Mutating a minibinder against a Flavobacteriaceae stress responsive protein

The target is a stress responsive protein from Flavobacteriaceae, or possibly one domain of it. Its binding site consists mostly of helices, bordered by strand residues and a loop tryptophan.

Target sequence: METTEAACLGRFAHNVYFWFKEPNNEAHRQQMMASCRTLARESQYIQTVHIGTPALSDRDVVDDSFTFSWVVTFANAADQAAYQTEPVHLKFIEEASHLWEKVLVYDSEEINIP

Starting minibinder, 77 residues: SRPLTSEEAVALMAEELRAFYRELLERGAPNPRRALQDLTYEYGRIAARLRAQGASLEEMREAFRRIAAERVEEALR

Structure prediction before any mutation:
């Protein structure tokens, strides 16, 4: 099978969306960005990362109500579980969890495409 | 007792979450990763609150273990 840049993304996607208590608080947004950058840089298990804000849309199917997105990939489910207990991830949760009121997580595994 | 540091809280969370996940795997929980993920977020909120209240390490450990025991039983249903 041919290899592409996309084939290096890892087979387990962990997509997290955060709704902040005070979404327009600039200090809170700066804290989140800094904490996410640290987590992305220091995790031993993350293969790819996208830290984002909503791309606004008039389309009803596009849910652009979140404050931040954290879209990461891992090699497999075991690596995602190891990431959950990684000290840098727990520090992220401990220092940033007061910022959000709601979190939504979508975990998915790459399908086998012949 | 003295206030907990972030580093002490993080170390305790890691210890307790790893024990929780190990137990779920040993007992055949049907969705152990979801249970781990949910508890991780719950522990983060609890740790932040207890540190703000000046809780000791042992008070935090007791809180974590009590909640983890409940979440093990929920995860096995």
């Amino acid at each position: 099978m041919e290899t592409t840049e996309a084939a290096c993304l890892g087979r387990f996607a962990h997509n997290v969306y955060f709704w902040f208590k005070e979404p327009n608080n600039e200090a809170h947004r700066q804290q989140m960005m800094a904490s996410c950058r640290t987590l992305a840089r220091e995790s031993q298990y993350i293969q790819t990362v996208h830290i984002g804000t909503p791309a606004l849309s008039d389309r009803d199917v596009v849910d652009d109500s979140f404050t931040f997105s954290w879209v990461v990939t891992f090699a497999n489910a075991a690596d995602q579980a190891a990431y959950q207990t990684e000290p840098v991830h727990l520090k992220f949760i401990e220092e940033a969890s007061h910022l959000w009121e709601k979190v939504l997580v979508y975990d998915s595994e790459e399908i086998n495409i012949p | 007792s003295r206030p907990l540091t972030s580093e002490e809280a993080v170390a305790l969370m890691a210890e307790e979450l790893r024990a929780f996940y190990r137990e779920l795997l040993e007992r055949g929980a049907p969705n152990p990763r979801r249970a781990l993920q949910d508890l991780t977020y719950e522990y983060g909120r609890i740790a932040a609150r207890l540190r703000a209240q000046g809780a000791s390490l042992e008070e935090m450990r007791e809180a974590f273990r009590r909640i983890a025991a409940e979440r093990v039983e929920e995860a096995l249903r």

All structures and binding outcomes described here are computed rather than measured.

In the starting model, the binder's first helix lies along target Ala81, Thr85, Pro87 and Leu90. Its second helix crosses target Gln84 and reaches a hydrophobic patch of target Ile93, Trp100 and Val103. Binder arginines pair with target Glu94 and Asp107. Each trial mutates the running best, initially this starting design, and is compared with it.

1. The predicted binding outcome for S6D, with the running best as the point of comparison, is a loss. Ser6, in the loop before the binder's first helix, hydrogen-bonds to target Lys91 and Glu94. Aspartate forms a salt bridge with the lysine but brings a negative charge close to the glutamate, and that repulsion may outweigh the attraction. Binder Thr40 also loses its hydrogen bond to target Gln84. Serine stays.

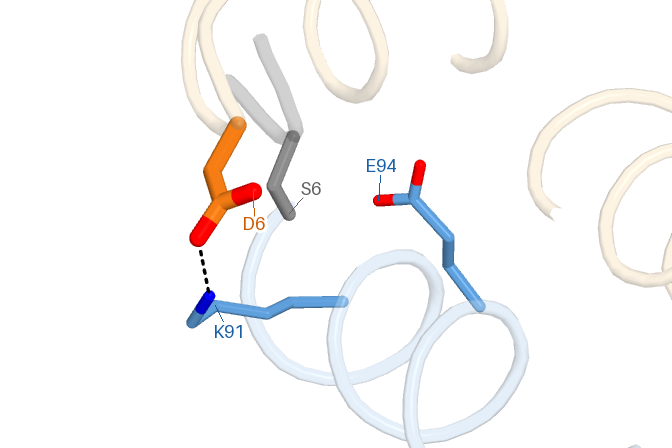
S6D beside target Lys91 and Glu94, with the old side chain gray, the new one orange and target residues blue. In every panel, a dashed line is a polar contact in that particular model; the text goes by what most predictions agree on, which may be fewer bonds.

2. When R18E is applied, contact with the target should weaken, according to the prediction. Arg18, on the binder's first helix, rests against target Thr85 and hydrogen-bonds to its backbone. Glutamate is shorter, cannot donate that bond and finds no lasting partner. The binder shifts, losing its Ser6 hydrogen bonds while its Tyr43 meets target Leu90 and Glu94. The mutation is dropped.

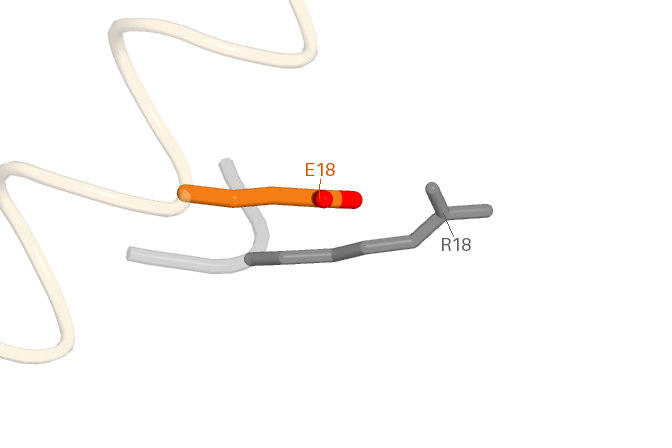
R18E, with the old binder overlaid on the new pose and no target residue near enough to draw.

3. The Y21M variant is predicted to bind the target far worse. Tyr21, on the binder's first helix, leans on target Ala81, whereas the flexible methionine makes no stable contact. The binder shifts much as in trial 2. A looser hold near target Ala81 may contribute, although this alone hardly explains so large a loss. Tyrosine stays.

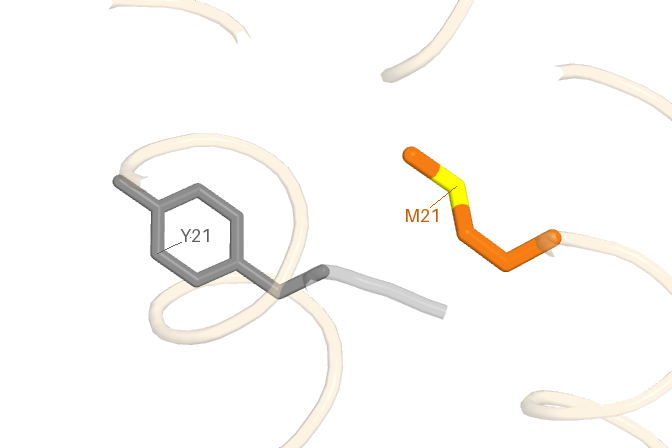
Y21M, with the old binder overlaid on the new pose and no target residue within drawing range.

4. With M13D+R51A, the modelled association with the target seems to deteriorate sharply. Met13, on the binder's first helix, lies against target Leu90 and Glu94, and Arg51, on its second, forms a salt bridge with that glutamate. The variant cannot be placed reliably, so its contacts are unknown. Putting an acid beside a leucine and another acid could be costly, as could removing the bridge. Neither mutation is kept.

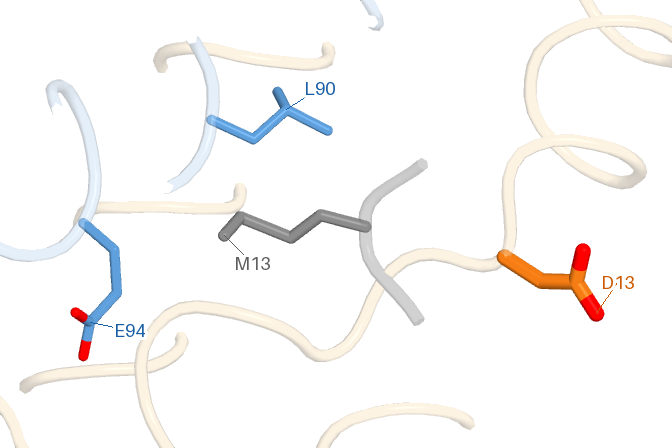
M13D near target Leu90 and Glu94, with the variant overlaid on the earlier design's pose.

5. The predicted interaction between the target and the Y21S+L36K variant is essentially unaffected. Binder Ser21 gives up the contact with target Ala81. On the binder's second helix, Lys36 preserves leucine's packing against target Ala81, Gln84 and Thr85 and adds a hydrogen bond to the alanine's backbone, which may compensate. The shift seen in trials 2 and 3 recurs, so it need not be harmful in itself. The running best is unchanged.

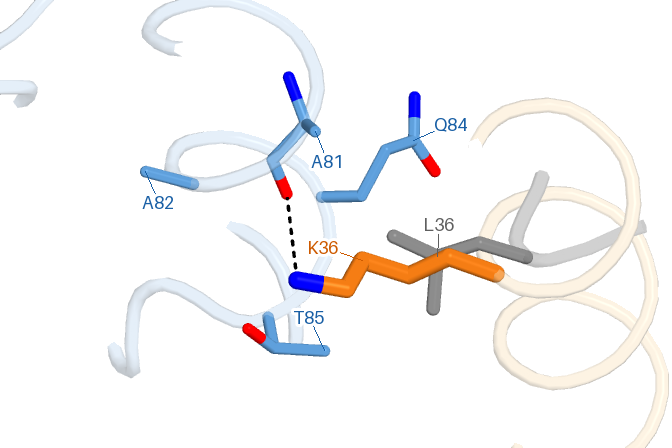
L36K among target Ala81, Ala82, Gln84 and Thr85.

6. For Y41H+R51D, the computed binding outcome is a loss. Tyr41, on the binder's second helix, covers target Ile93, Trp100 and Val103, while the smaller, more polar histidine only grazes the first two. Binder Asp51 has the same charge as target Glu94 and cannot replace the salt bridge. Either change could account for the decline, and both are discarded.

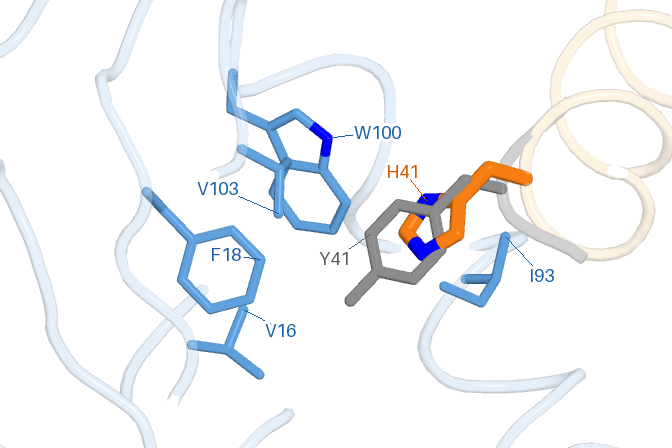
Y41H with target Val16, Phe18, Ile93, Trp100 and Val103.

7. When A9G+R18K is applied, binding is expected to strengthen. Position 9, on the binder's first helix, has no persistent target contact before or after. Binder Lys18 still rests on target Thr85 but lacks arginine's backbone hydrogen bond. Binder Met13 also loses its packing on target Glu94, and binder Thr40 its bond to target Gln84. These contacts do not explain the gain, and neither mutation can be credited alone. Both enter the running best.

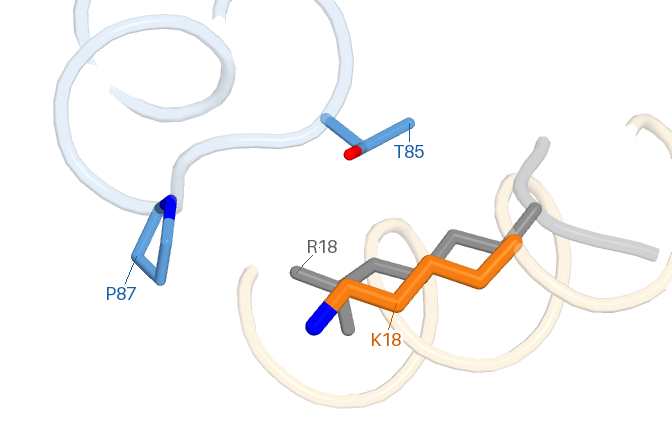
R18K beside target Thr85 and Pro87.

8. The S6G+K18Q variant probably binds worse, the prediction suggests. Glycine removes the hydroxyl with which binder Ser6 can hydrogen-bond to target Glu94, and may loosen the loop. Binder Gln18 keeps the packing against target Thr85 but gives up the positive charge. The lost bond is the more visible cause, though the charge may matter too. Neither mutation is carried forward.

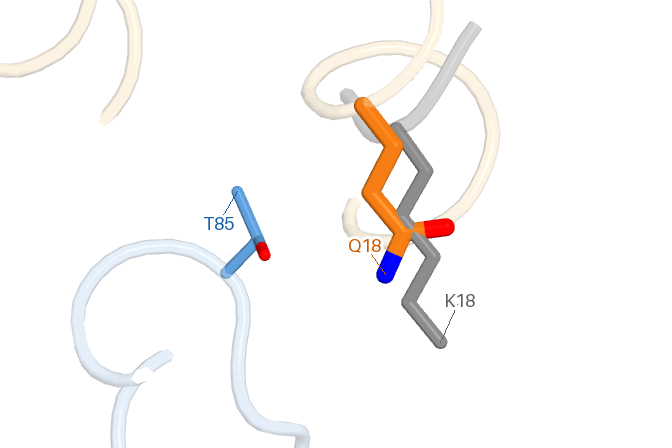
K18Q next to target Thr85.

9. With A47G+A48I, the predicted association seems to deteriorate. Both positions lie on the binder's second helix near target Glu94. Binder Gly47 loses alanine's faint contact with that residue, while binder Ile48 packs against it as alanine does. So small a change in contacts explains little, but glycine and the β-branched isoleucine both favor helices less than alanine, which may be the cost. The alanines remain.

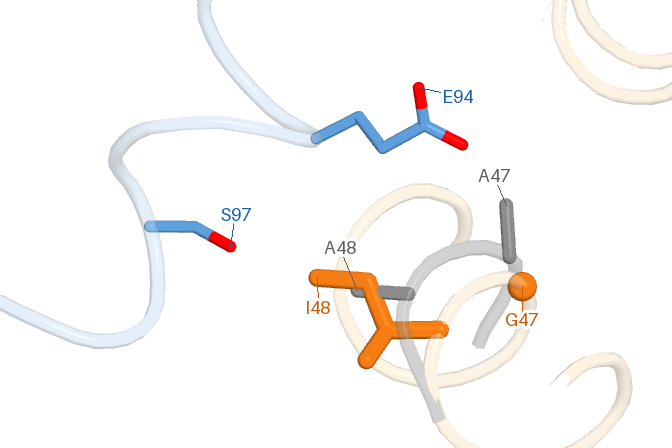
A47G+A48I near target Glu94 and Ser97.

10. The modelled interaction between the target and the M13I+G44K variant suffers badly. Binder Met13 sits against target Leu90, and Gly44, on the binder's second helix, skims target Ile93, Glu94 and Ser97. No dependable arrangement emerges for the variant. Lysine may be too large where glycine lets the helix approach closely, although the branched isoleucine could also fit poorly. The pair is rejected.

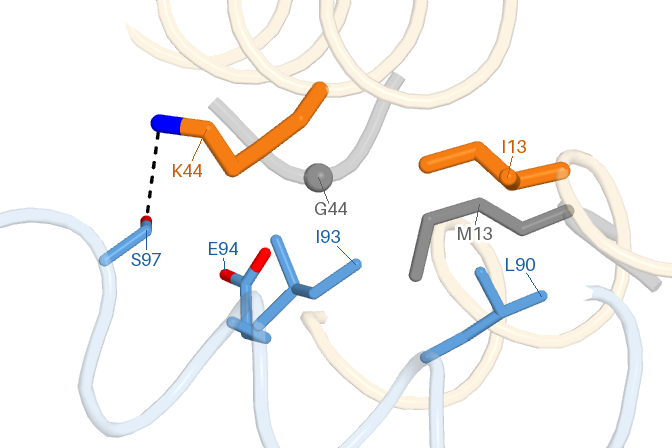
M13I+G44K with target Leu90, Ile93, Glu94 and Ser97.

11. Against the running best, the predicted binding outcome for R51P is a loss. The salt bridge from binder Arg51 to target Glu94 disappears, and proline makes no lasting contact in its place. Every replacement so far at this position accompanies a decline, which suggests that the bridge is useful. Proline also lacks the backbone hydrogen that a helix needs, so it may add a penalty of its own. Arginine is retained.

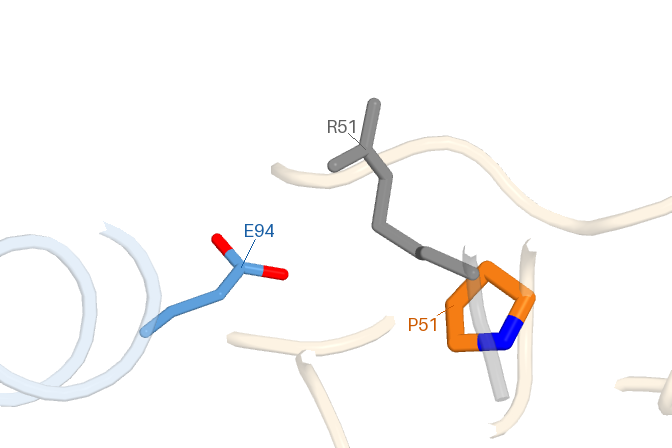
R51P near target Glu94.

12. When Q37S is applied, the hold on the target is expected to weaken. Gln37, on the binder's second helix, packs against target Gln84, which serine scarcely reaches. Both side chains are polar and uncharged, so the loss of length is the likely reason. Glutamine stays.

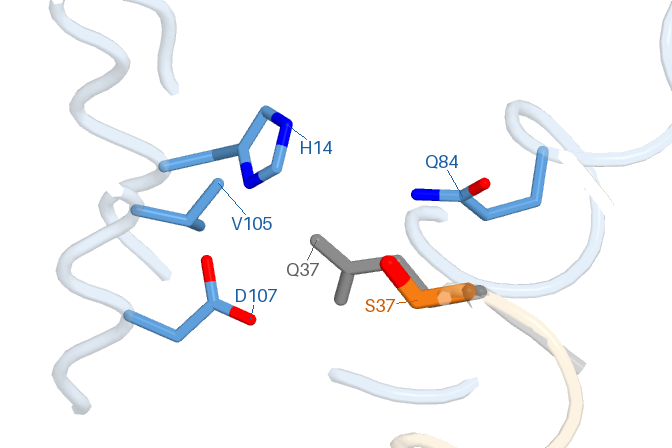
Q37S among target His14, Gln84, Val105 and Asp107.

13. The R33K+Y41F variant is computed to bind worse. Arg33, on the binder's second helix, lies on target Phe12 and forms a salt bridge with target Asp107, two jobs that suit its flat, charged tip. Lysine trades both for a hydrogen bond to target Gln80. Binder Phe41 still covers target Ile93 and Val103 and also meets Trp100, while binder Leu36 loses target Ala81. The contacts point toward R33K, but the trial does not isolate it. Both mutations are dropped.

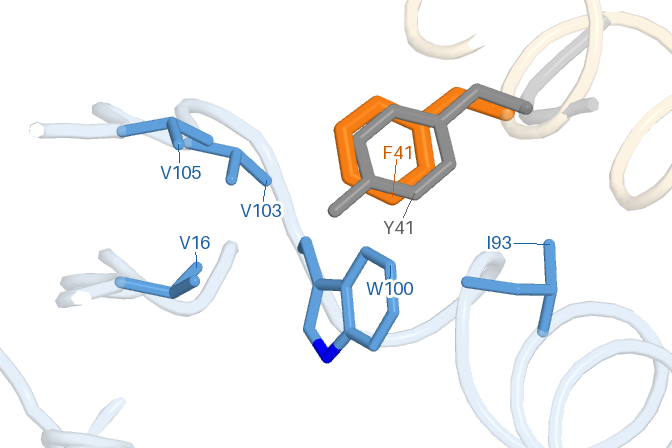
Y41F with target Val16, Ile93, Trp100, Val103 and Val105.

14. With A47N, the predicted association seems to hold. Binder Asn47, like alanine, only brushes target Glu94. The hydrogen bond from binder Thr40 to target Gln84 returns without an evident benefit. This peripheral position appears to tolerate a small polar side chain, but the running best keeps alanine.

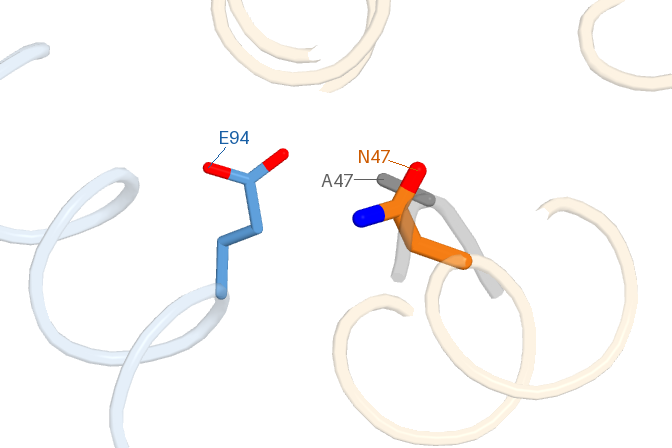
A47N beside target Glu94.

15. The computed interaction between the target and the R45F+A48L variant suffers greatly. On the binder's second helix, Arg45 lightly touches target Ser97, and phenylalanine loses even that. Binder Ala48 fits against target Glu94, whereas leucine only grazes that residue and target His98. Bulky hydrophobic groups may suit this polar stretch poorly, though the contacts leave the size of the loss unexplained. Neither mutation is kept.

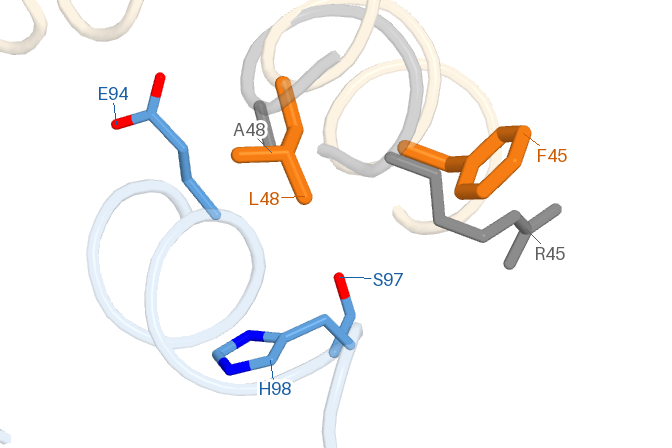
R45F+A48L near target Glu94, Ser97 and His98.

16. The predicted binding outcome for T40V is a gain. In the running best, Thr40 on the binder's second helix makes only glancing contact with target Gln84, His89, Leu90 and Ile93. Valine swaps the hydroxyl for a methyl group and settles against the glutamine. This probably helps because enclosing a hydroxyl without a firm partner is costly. Elsewhere, binder Thr5 takes over from Ser6 in bonding to target Glu94, binder Ala14 meets target Pro87, and binder Met13 loses its packing on target Leu90. T40V joins the running best.

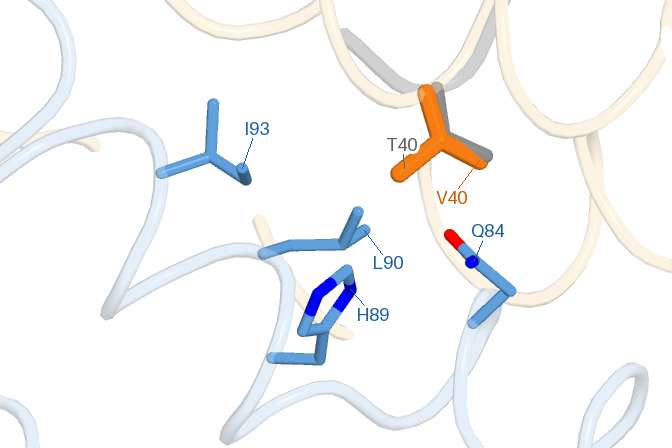
T40V among target Gln84, His89, Leu90 and Ile93.

17. When K18R+V40T is applied, modelled binding should weaken. Binder Arg18 hydrogen-bonds to both the backbone and side chain of target Thr85, but binder Thr40 returns to loose contact, and the recent contacts of binder Thr5 and Ala14 vanish. Given trial 16, losing valine probably contributes, and the added hydrogen bonds do not rescue the variant. Lysine and valine stay.

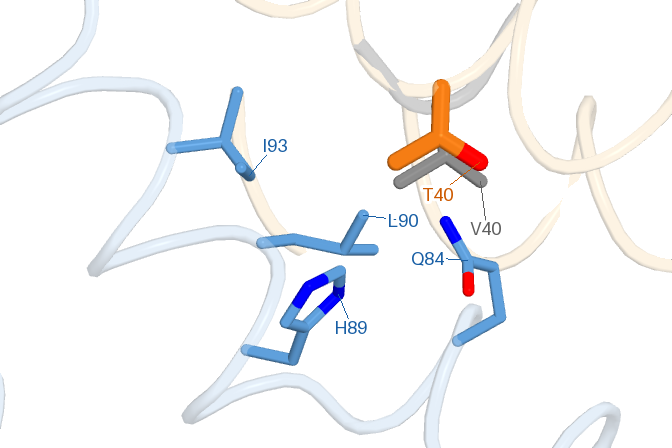
V40T among target Gln84, His89, Leu90 and Ile93.

18. The Y41M+R45Y variant is predicted to bind worse. Binder Tyr41 spans target Ile93, Trp100 and Val103, while methionine retains only the tryptophan. Binder Tyr45, replacing an arginine with no stable contact, rests on target Ser97 and hydrogen-bonds to target Trp100. The contacts of binder Thr5 and Ala14 give way to those of Ser6 and Met13. Thinner coverage of the hydrophobic patch may outweigh what the new tyrosine adds. Both mutations are discarded.

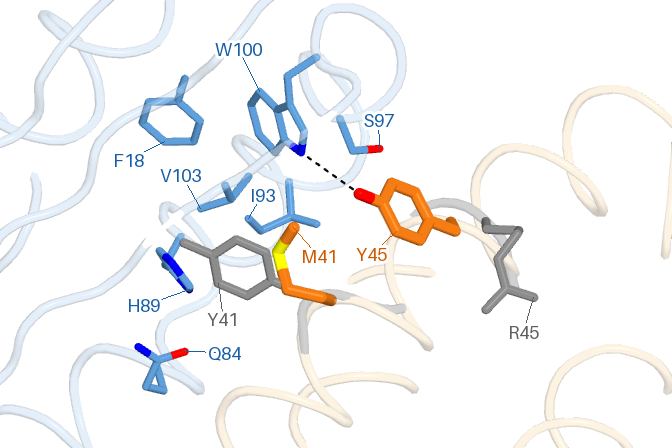
Y41M+R45Y with target residues including Ile93, Ser97, Trp100 and Val103.

The best design overall is A9G+R18K+T40V. It is predicted to bind far better than the starting design, and its interface is modelled with confidence.

Final sequence: SRPLTSEEGVALMAEELKAFYRELLERGAPNPRRALQDLVYEYGRIAARLRAQGASLEEMREAFRRIAAERVEEALR

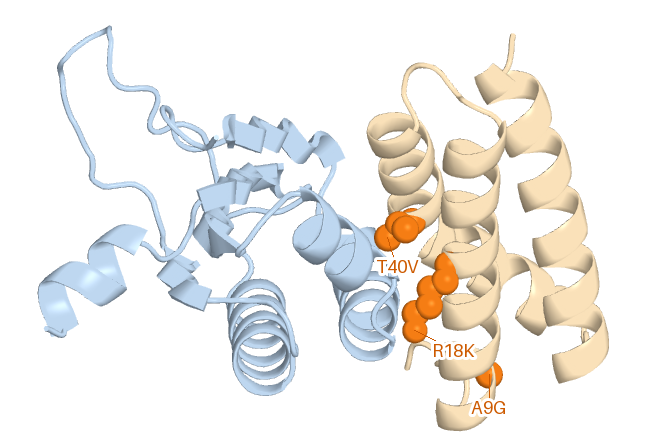
The whole final complex, with the target pale blue, the binder pale orange and the side chains that differ from the start as orange spheres.

For this target, the predictions favor a well-packed, largely nonpolar center. Binder position 40 does better with valine than threonine against target Gln84. Position 41 appears to need a large aromatic ring over target Ile93, Trp100 and Val103, a patch that tyrosine and phenylalanine cover more fully than histidine or methionine. Binder Val10, Leu17 and Tyr43 surround target Leu90 in the final model, although no trial tests them.

Around that center, they favor side chains with enough reach and a suitable charge: binder Arg33 for target Phe12 and Asp107, binder Arg51 and a hydrogen-bonding loop for target Glu94, binder Tyr21 for target Ala81, and glutamine over serine at binder position 37. Binder Lys18 fits against target Thr85, though its gain is seen only together with A9G.

The predictions disfavor acidic residues near target Glu94 or at binder position 18, and methionine at binder position 21. They also suggest avoiding new proline or glycine in the binder's second helix and bulky replacements at its positions 44, 45 and 48, with the caution that most of this evidence comes from paired mutations.